The target is a bacterial Fido domain-containing protein: MSPRFLSLAEVLEFHEDLLRSFGGKPGIRDLALLESAVVMPQSGSGQEYFHEFPFGMAAAYAYHIAQNHAFVDGNKRTALATALVFLEINGHPVLGGEAELEAATRRVASGKLDKDGFASILEKTYKLCKGGT

The starting antibody Fv, with VH and VL each numbered sequentially: VH: DVQLQESGPSLVKPSQTLSLTCSVTGDSITNNALSWIRKFPGNRLEYMGYVHFLGVKIYNPSLKSRISITRDTSKNQYYLDLNSVTTEDTATYYCANTIRDYWGQGTLVTVSA VL: DIVLTQSPATLSVTPGNSVSLSCRASQSIGQFLHWYQQKSHESPRLLIKFTSQSVSGIPSRFSGSGSGTDFTLSINSVETEDFGMYFCQQVYELPLTFGGGTKLEIK

Predicted starting complex, target first:
Amino acid sequence: MSPRFLSLAEVLEFHEDLLRSFGGKPGIRDLALLESAVVMPQSGSGQEYFHEFPFGMAAAYAYHIAQNHAFVDGNKRTALATALVFLEINGHPVLGGEAELEAATRRVASGKLDKDGFASILEKTYKLCKGGT
Amino acid sequence: DVQLQESGPSLVKPSQTLSLTCSVTGDSITNNALSWIRKFPGNRLEYMGYVHFLGVKIYNPSLKSRISITRDTSKNQYYLDLNSVTTEDTATYYCANTIRDYWGQGTLVTVSA
Amino acid sequence: DIVLTQSPATLSVTPGNSVSLSCRASQSIGQFLHWYQQKSHESPRLLIKFTSQSVSGIPSRFSGSGSGTDFTLSINSVETEDFGMYFCQQVYELPLTFGGGTKLEIK
């Protein structure tokens, strides 16, 4: 199954919506860092991606958006939302675990959790919640 | 079992706001997402938008200036507001968790003077 | 927005015969297409996800195939309970969009 990647335009739409819902100052602090963060999940060599589909790629979105501080406000919310939307559109919806995921995102932003650690948390949360009813 | 049920007025006048509620029983909405979908006369389906459990909202661009989708986790409810309606907004409105394939029964809203 | 074109608009069939319903996308969507059934006075019901993946509780006479821009829902040995509307939905790009539907009716 070929990955469906999110574009810069889509990530910007998520950011705008989150600011409308939760507040914060609009603006992009560093466009080059934002563009880098958005393309990082699909980076690779030859016909191989550097990040594993789907959780490694999802974690790459969250890590680079949260770490780069490319937006004035809303970096953490946009980082997590982008990762979860990527998983959802690629058939791996995370159906719960909000508190754990928000805590993990804060740890990424503060430099206390790396990309592989976040990928593991996403995968664990997906597996724990996918049969939920 | 999880159940979704739409409620609200069946008749709305042009230029008013259409307001609907989706009540959820059998599961908490805290960790779920919900979509609003409408079916026009003539069987055309339109995806209106959704709200994710993190608060991300995605709206169909054709509706973005008029639509608001919100939730209240303490009441286990989702809400749809559609402003400035016209007769072209006459449709059956569904709330749905499309990931788990749970749909409400639908509610017909007629927009007429 | 990605436009999905379903054909035919109406398909008349005698129960026991097999049918194929077409859905064509305005651009490549990979395998990111779902099929829904909606019977009279009912809500939509997911039949097939991601082009060809089965859904629990759906009879095996329903199957899906295709990729890219051309997709097919096949119903082997149509039963009287199968009559109703069929919609494809692309889940590749936001906003999510539906096809115009195919009405399956008794001949």
């Amino acid at each position: 199954m070929s990955p469906r990647f999110l574009s810069l335009a889509e990530v910007l739409e998520f950011h705008e919506d989150l600011l409308r819902s939760f507040g914060g100052k609009p603006g992009i602090r560093d466009l080059a860092l934002l563009e880098s963060a958005v393309v990082m999940p699909q980076s690779g060599s030859g016909q191989e991606y550097f990040h594993e589909f789907p959780f490694g790629m999802a974690a790459a979105y969250a890590y680079h958006i949260a770490q780069n501080h490319a937006f004035v406000d809303g970096n953490k919310r946009t980082a997590l939302a982008t990762a979860l939307v990527f998983l959802e559109i690629n058939g791996h919806p995370v159906l719960g675990g909000e508190a754990e995921l928000e805590a993990a995102t804060r740890r990424v932003a503060s430099g206390k959790l790396d990309k592989d650690g976040f990928a593991s948390i996403l995968e664990k949360t997906y597996k724990l919640c996918k049969g939920g009813t | 079992d999880v159940q979704l049920q739409e409620s609200g007025p069946s008749l709305v006048k042009p230029s008013q706001t259409l307001s609907l509620t989706c009540s959820v029983t059998g599961d908490s909405i805290t960790n779920n997402a919900l979509s609003w979908i409408r079916k026009f006369p003539g069987n055309r389906l339109e995806y209106m938008g959704y709200v994710h459990f993190l608060g991300v909202k995605i709206y169909n661009p054709s509706l973005k200036s008029r639509i608001s989708i919100t939730r209240d986790t303490s009441k286990n409810q989702y809400y749809l507001d559609l402003n400035s309606v016209t007769t072209e907004d006459t449709a059956t409105y569904y709330c749905a968790n499309t990931i788990r394939d749970y749909w409400g029964q639908g509610t017909l809203v007629t927009v007429s003077a | 927005d990605i436009v999905l074109t379903q054909s035919p608009a109406t398909l008349s069939v005698t129960p026991g015969n097999s049918v194929s319903l077409s859905c064509r996308a305005s651009q490549s969507i990979g395998q990111f297409l779902h099929w829904y059934q909606q019977k009279s006075h009912e809500s939509p019901r997911l039949l097939i996800k991601f082009t060809s993946q089965s859904v629990s509780g759906i009879p095996s006479r329903f199957s899906g195939s295709g990729s890219g821009t051309d997709f097919t829902l096949s119903i082997n040995s149509v039963e009287t309970e199968d009559f109703g509307m069929y919609f494809c939905q692309q889940v590749y790009e936001l906003p999510l969009t539906f096809g115009g539907g195919t009405k399956l009716e008794i001949k």

All structures and binding effects here are computed predictions, not experimental measurements.

Is VL F50Y with VL L94R a neutral change as far as binding goes?

Prediction: No, it's detrimental, so the starting Fv remains the working design. VL F50 in CDR-L2 rests against target M1 and G91, while VL L94 in CDR-L3 grazes target R4 and E10. The candidate cannot be placed reliably on the target, leaving open whether the added hydroxyl or the added charge is responsible.

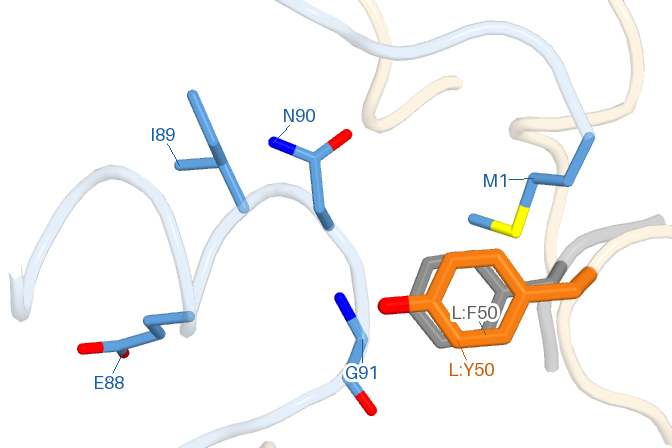
VL F50Y near target M1, N90 and G91, with the old side chain gray, the new one orange and target residues blue. In every panel, a dashed line is a polar contact in that particular model; the text counts only contacts that most of the models share.

If the binder carried VH L54N and VH I99L, would its binding get stronger?

Prediction: No, it would weaken greatly. VH L54 in CDR-H2 nestles against target L80, A81, L84 and E98, and VH I99 in CDR-H3 meets target E88 and P93. No dependable pose emerges. Polar asparagine probably suits the largely hydrophobic helical patch poorly, though either substitution could contribute.

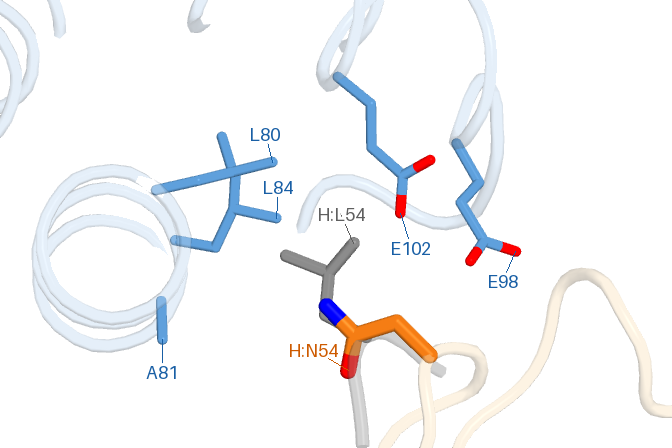
VH L54N laid onto the earlier design's pose, beside target L80, A81, L84 and E98.

Suppose VH N31S and VL F32Y were present. Would this Fv become a poorer binder?

Prediction: Yes, a poorer one. VH N31 in CDR-H1 lies against target G96, and VL F32 in CDR-L1 against target M1, R4 and N90. Serine shortens one side chain and tyrosine adds a hydroxyl to the other, but the candidate's placement is too uncertain to show which matters.

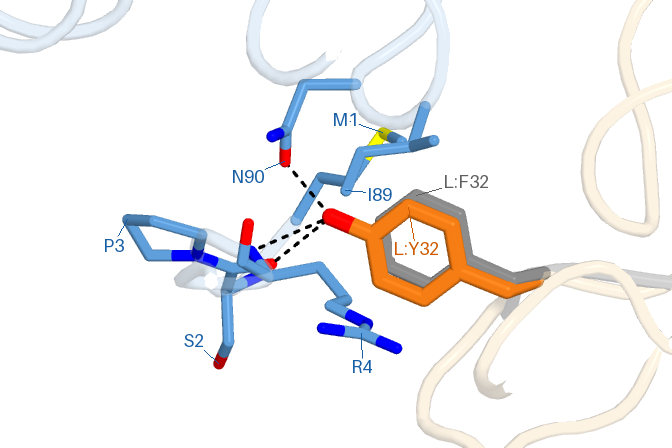
VL F32Y among target M1, P3, R4 and N90.

Does VH I99N with VH R100Y improve, impair or maintain binding?

Prediction: It likely impairs binding severely. In CDR-H3, VH I99 contacts target E88 and P93, whereas VH R100 only brushes target L95. The new contacts cannot be modelled with confidence. Both candidates that replace this isoleucine fare badly, suggesting that its branched, nonpolar shape matters, although neither changes it alone.

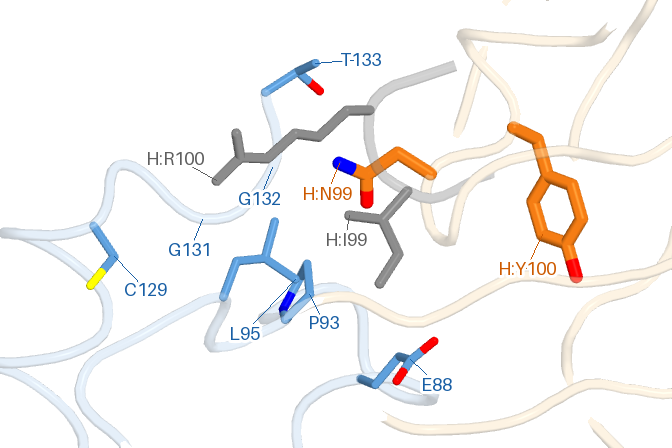
VH I99N and VH R100Y near target E88, P93 and L95.

Rate VH G55T with VL L94Y: helps, hurts or neutral?

Prediction: Hurts. VH G55 in CDR-H2 skims target L18, S21 and F22, and VL L94 is similarly peripheral beside target R4 and E10. Added bulk could crowd either site, or the loop may need glycine's backbone freedom. Without a trustworthy pose, the contacts cannot decide.

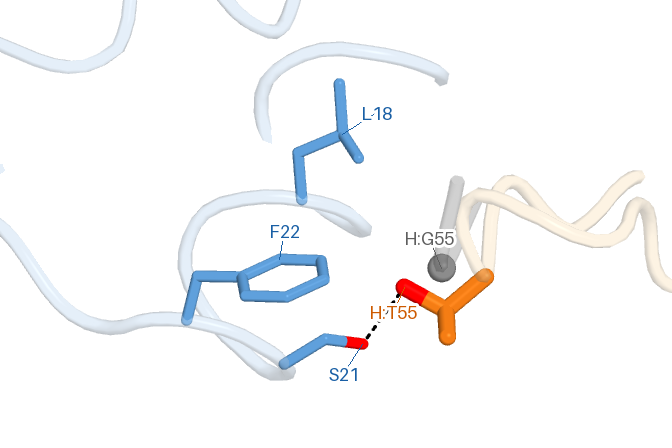
VH G55T beside target L18, S21 and F22.

Is VH F53L with VH Y102W a neutral change for binding?

Prediction: No, it's highly detrimental. VH F53 in CDR-H2 leans on target E98, while VH Y102 in CDR-H3 has no consistent partner on the target. The candidate finds no convincing placement. Losing the flat ring at VH 53 is a plausible cause, but an indirect effect of the larger tryptophan is also possible.

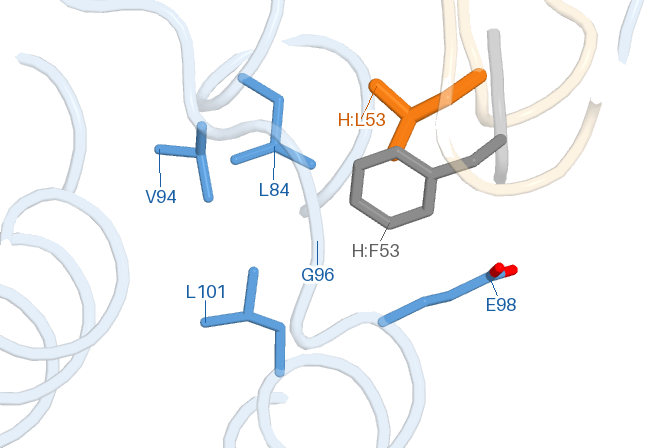
VH F53L near target L84, V94 and E98.

If the binder carried VL G30N, would its binding get stronger?

Prediction: Yes, it would get stronger. The glycine in CDR-L1 makes no lasting target contact, whereas asparagine reaches target S2. Supplying a small polar side chain appears to extend the interface along the target's N-terminal loop. VL G30N joins the working design.

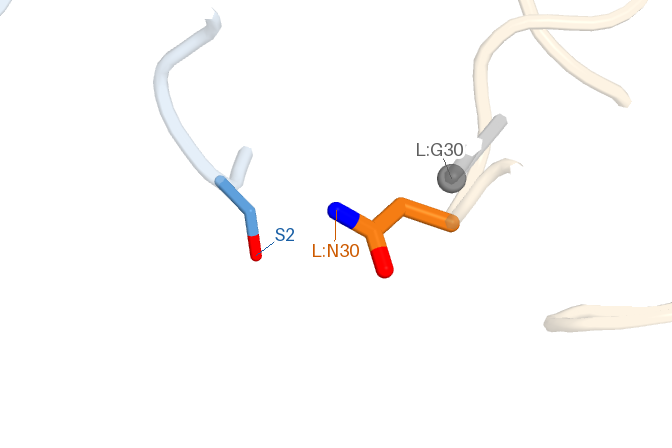
VL G30N beside target S2.

Suppose VH A33S were present. Would this Fv become a poorer binder?

Prediction: No, a much better one. Alanine at this CDR-H1 position has no steady partner, but serine forms a hydrogen bond to target E88, and VH H52 gains contact with target V85. The hydroxyl probably helps by giving the carboxylate a donor while adding very little bulk. The substitution is carried forward.

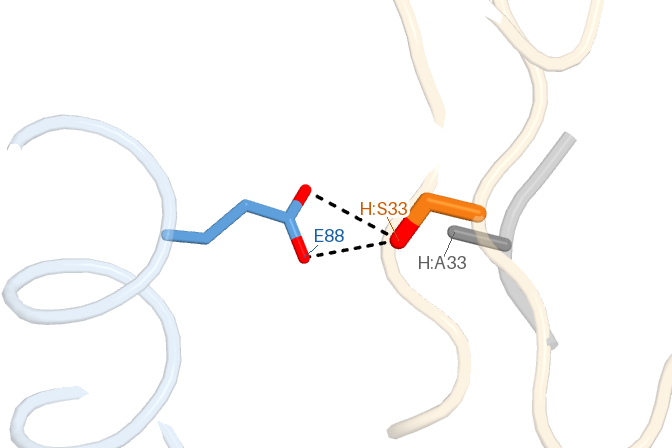
VH A33S beside target E88.

Would you expect VH T30N with VL L94N to improve, impair or maintain binding?

Prediction: It likely improves binding, and both substitutions are kept. VH position 30 in CDR-H1 only grazes target E98, before and after. At VL 94, asparagine retains a faint touch on target R4 and loses the one on E10. These marginal contacts do not explain the gain.

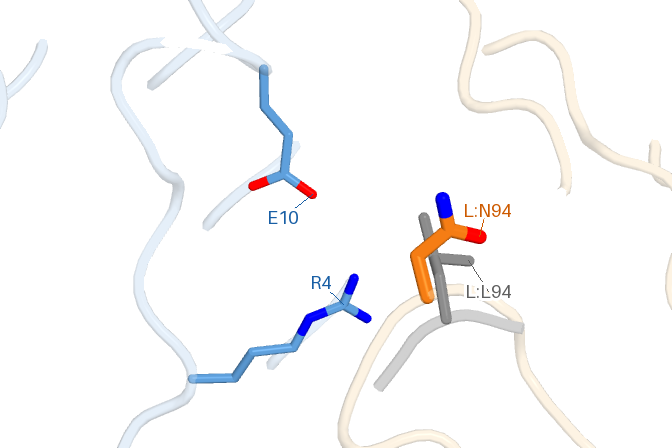
VL L94N near target R4 and E10.

Rate VH R100G with VH Y102S: helps, hurts or neutral?

Prediction: Neutral, so the working design is unchanged. Glancing contacts disappear, from VH R100 to target L95, G132 and T133, and from VH Y102 to target T133. Meanwhile, VH Y50 and VH T98 replace VH I99 against target E88. The two large side chains seem dispensable, at least when removed together.

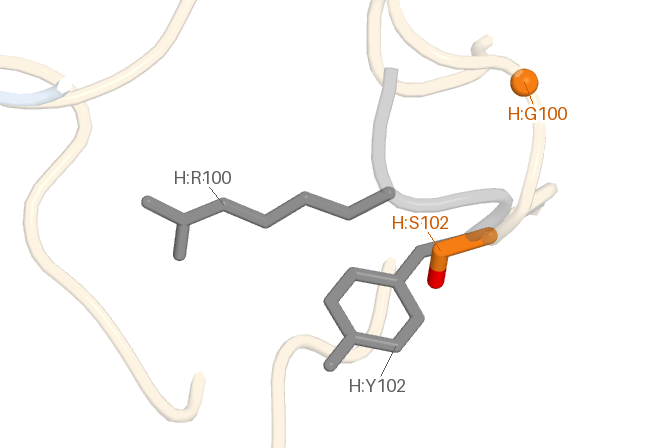
VH R100G and VH Y102S, with the old binder laid onto the new pose and no target residue close enough to draw.

Is VH H52S a neutral change as far as binding goes?

Prediction: No, it's strongly detrimental. VH H52 in CDR-H2 sits against target L84 and V85, whereas serine scarcely reaches V85. VH V56 also loses its contact with target A81. Serine is probably too small to fill the ring's place along this helix, and the working design keeps histidine.

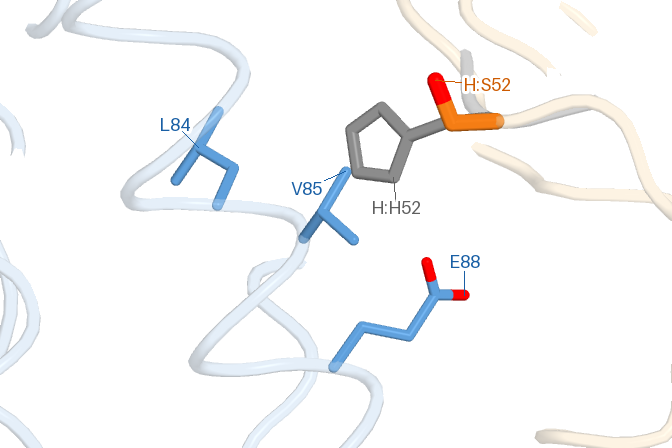
VH H52S beside target L84, V85 and E88.

If the binder carried VH F53Y and VL Q31V, would its binding get stronger?

Prediction: Yes, it would, and both enter the working design. VH Y53 trades phenylalanine's contact with target E98 for packing against target V94 and a hydrogen bond to its backbone. In CDR-L1, valine gives up glutamine's contact with target M1.

Elsewhere, VH Y50 settles against target E88, VL N30 hydrogen-bonds to the backbone of target S2, and VL Y92 exchanges its backbone hydrogen bond with target R4 for a hydrogen bond to S2. The new hydroxyl plausibly helps by satisfying a backbone group in a target loop, but neither substitution is tested alone.

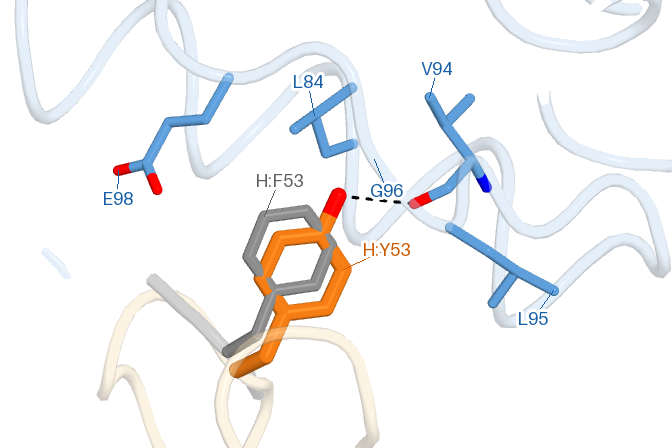
VH F53Y near target L84, V94 and E98.

Suppose VH H52V and VH R100Q were present. Would this Fv become a poorer binder?

Prediction: Yes, a far poorer one. Valine merely brushes target V85 and E88, where histidine fits against L84 and V85. VH Y50 loses its packing and hydrogen bond with target E88, and VH Y53 loses its bond to target V94 while meeting L80 and L84. New contacts from VH Q100 to target L95 and from VH N31 to target G96 apparently cannot compensate. Given VH H52S, losing histidine is the likelier cause.

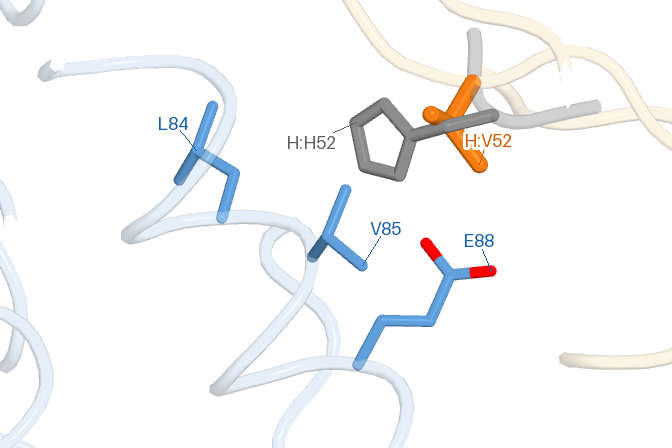
VH H52V beside target L84, V85 and E88.

Does VH H52R with VH L54M improve, impair or maintain binding?

Prediction: It likely impairs binding sharply. Arginine keeps the contacts with target L84 and V85 and adds a salt bridge to E88, but methionine leaves leucine's patch of target L80, A81, L84 and E98 for L18. VH Y50 lets go of target E88, and VH Y53 loses its bond to target V94.

Gains elsewhere, involving target L84, D17 and R4, do not rescue the candidate. The longer, flexible side chains may disturb the fit of CDR-H2 by more than a salt bridge can repay.

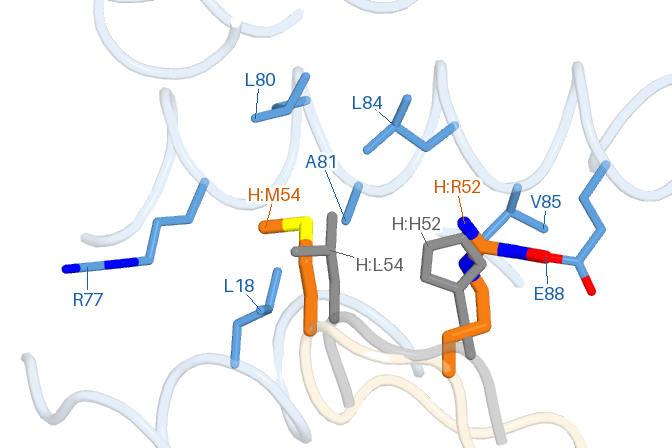
VH L54M and VH H52R among target L18, L80, A81, L84, V85 and E88.

Rate VH H52N with VH Y53L: helps, hurts or neutral?

Prediction: Hurts a great deal. Asparagine replaces histidine's close packing with light touches on target V85 and E88. Leucine lacks the hydroxyl to bond with the backbone of target V94 and only skims that area. Both VH S33 and VH Y50 lose their hydrogen bonds to target E88, suggesting that the rings at VH 52 and 53 also help position their neighbors.

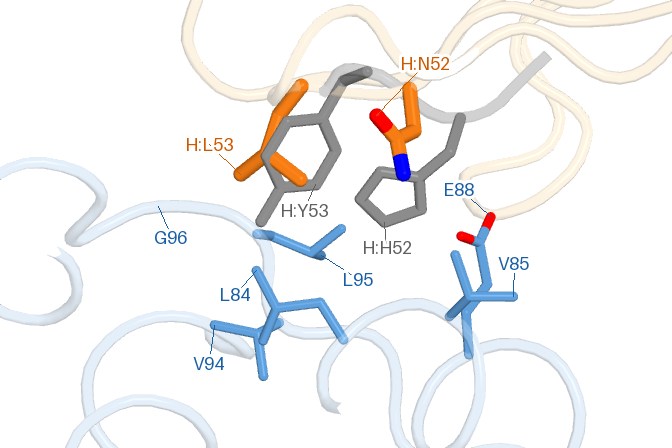
VH Y53L and VH H52N near target L84, V85, E88 and V94.

Is VH N31H a neutral change for binding?

Prediction: Yes, neutral, and it is not adopted. In the working design, this CDR-H1 asparagine only grazes target L95 and G96. Histidine lies against both and hydrogen-bonds to target E98. The contacts do not explain why this brings no gain, though the cost of stripping water from polar groups might offset them.

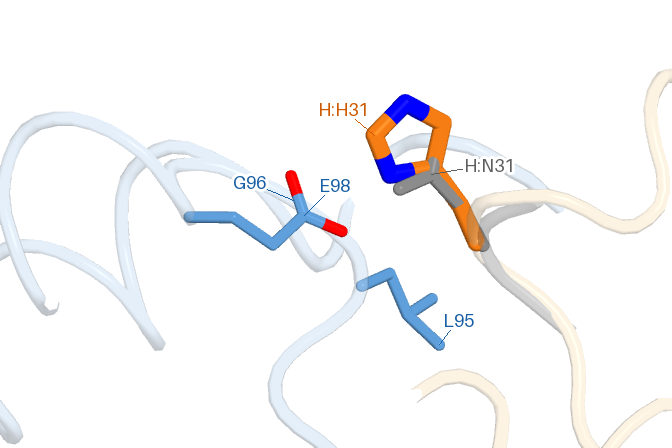
VH N31H beside target L95, G96 and E98.

The best design overall carries VH T30N, A33S and F53Y with VL G30N, Q31V and L94N, and is predicted to bind far better than the starting Fv: VH: DVQLQESGPSLVKPSQTLSLTCSVTGDSINNNSLSWIRKFPGNRLEYMGYVHYLGVKIYNPSLKSRISITRDTSKNQYYLDLNSVTTEDTATYYCANTIRDYWGQGTLVTVSA VL: DIVLTQSPATLSVTPGNSVSLSCRASQSINVFLHWYQQKSHESPRLLIKFTSQSVSGIPSRFSGSGSGTDFTLSINSVETEDFGMYFCQQVYENPLTFGGGTKLEIK

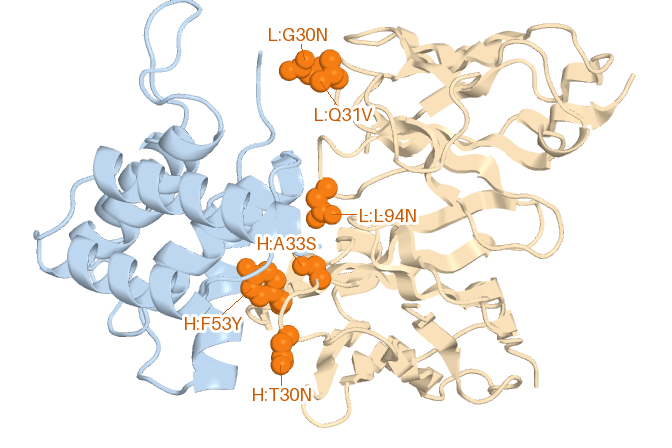
The whole final complex, with the target pale blue, the binder pale orange and side chains that differ from the start as orange spheres.

Against this target, the predictions favor a CDR-H2 that fits closely onto the hydrophobic helical surface. That means histidine at VH 52 against target L84 and V85, leucine at VH 54 against target L80, A81 and L84, and nonpolar VH V56 and I58 over target F14. Nearby, VH I99 covers target E88 and P93, while the rings of VL F32, F50 and Y92 meet the target's N-terminal loop and its N90 and G91.

They also favor well-placed polar groups. The clearest cases are a small hydroxyl at VH 33 for target E88, which VH Y50 also engages, and asparagine at VL 30 for target S2. Tyrosine at VH 53 reaches the backbone of target V94, and framework VH K64 forms a salt bridge with target E13.

Above all, the predictions argue against replacing VH H52. On the weaker evidence of paired substitutions, they also disfavor leucine at VH 53, changes to VH L54 or I99, and tyrosine at VL 32 or 50. An added hydrogen bond or salt bridge is no guarantee of better predicted binding, especially when existing contacts are lost.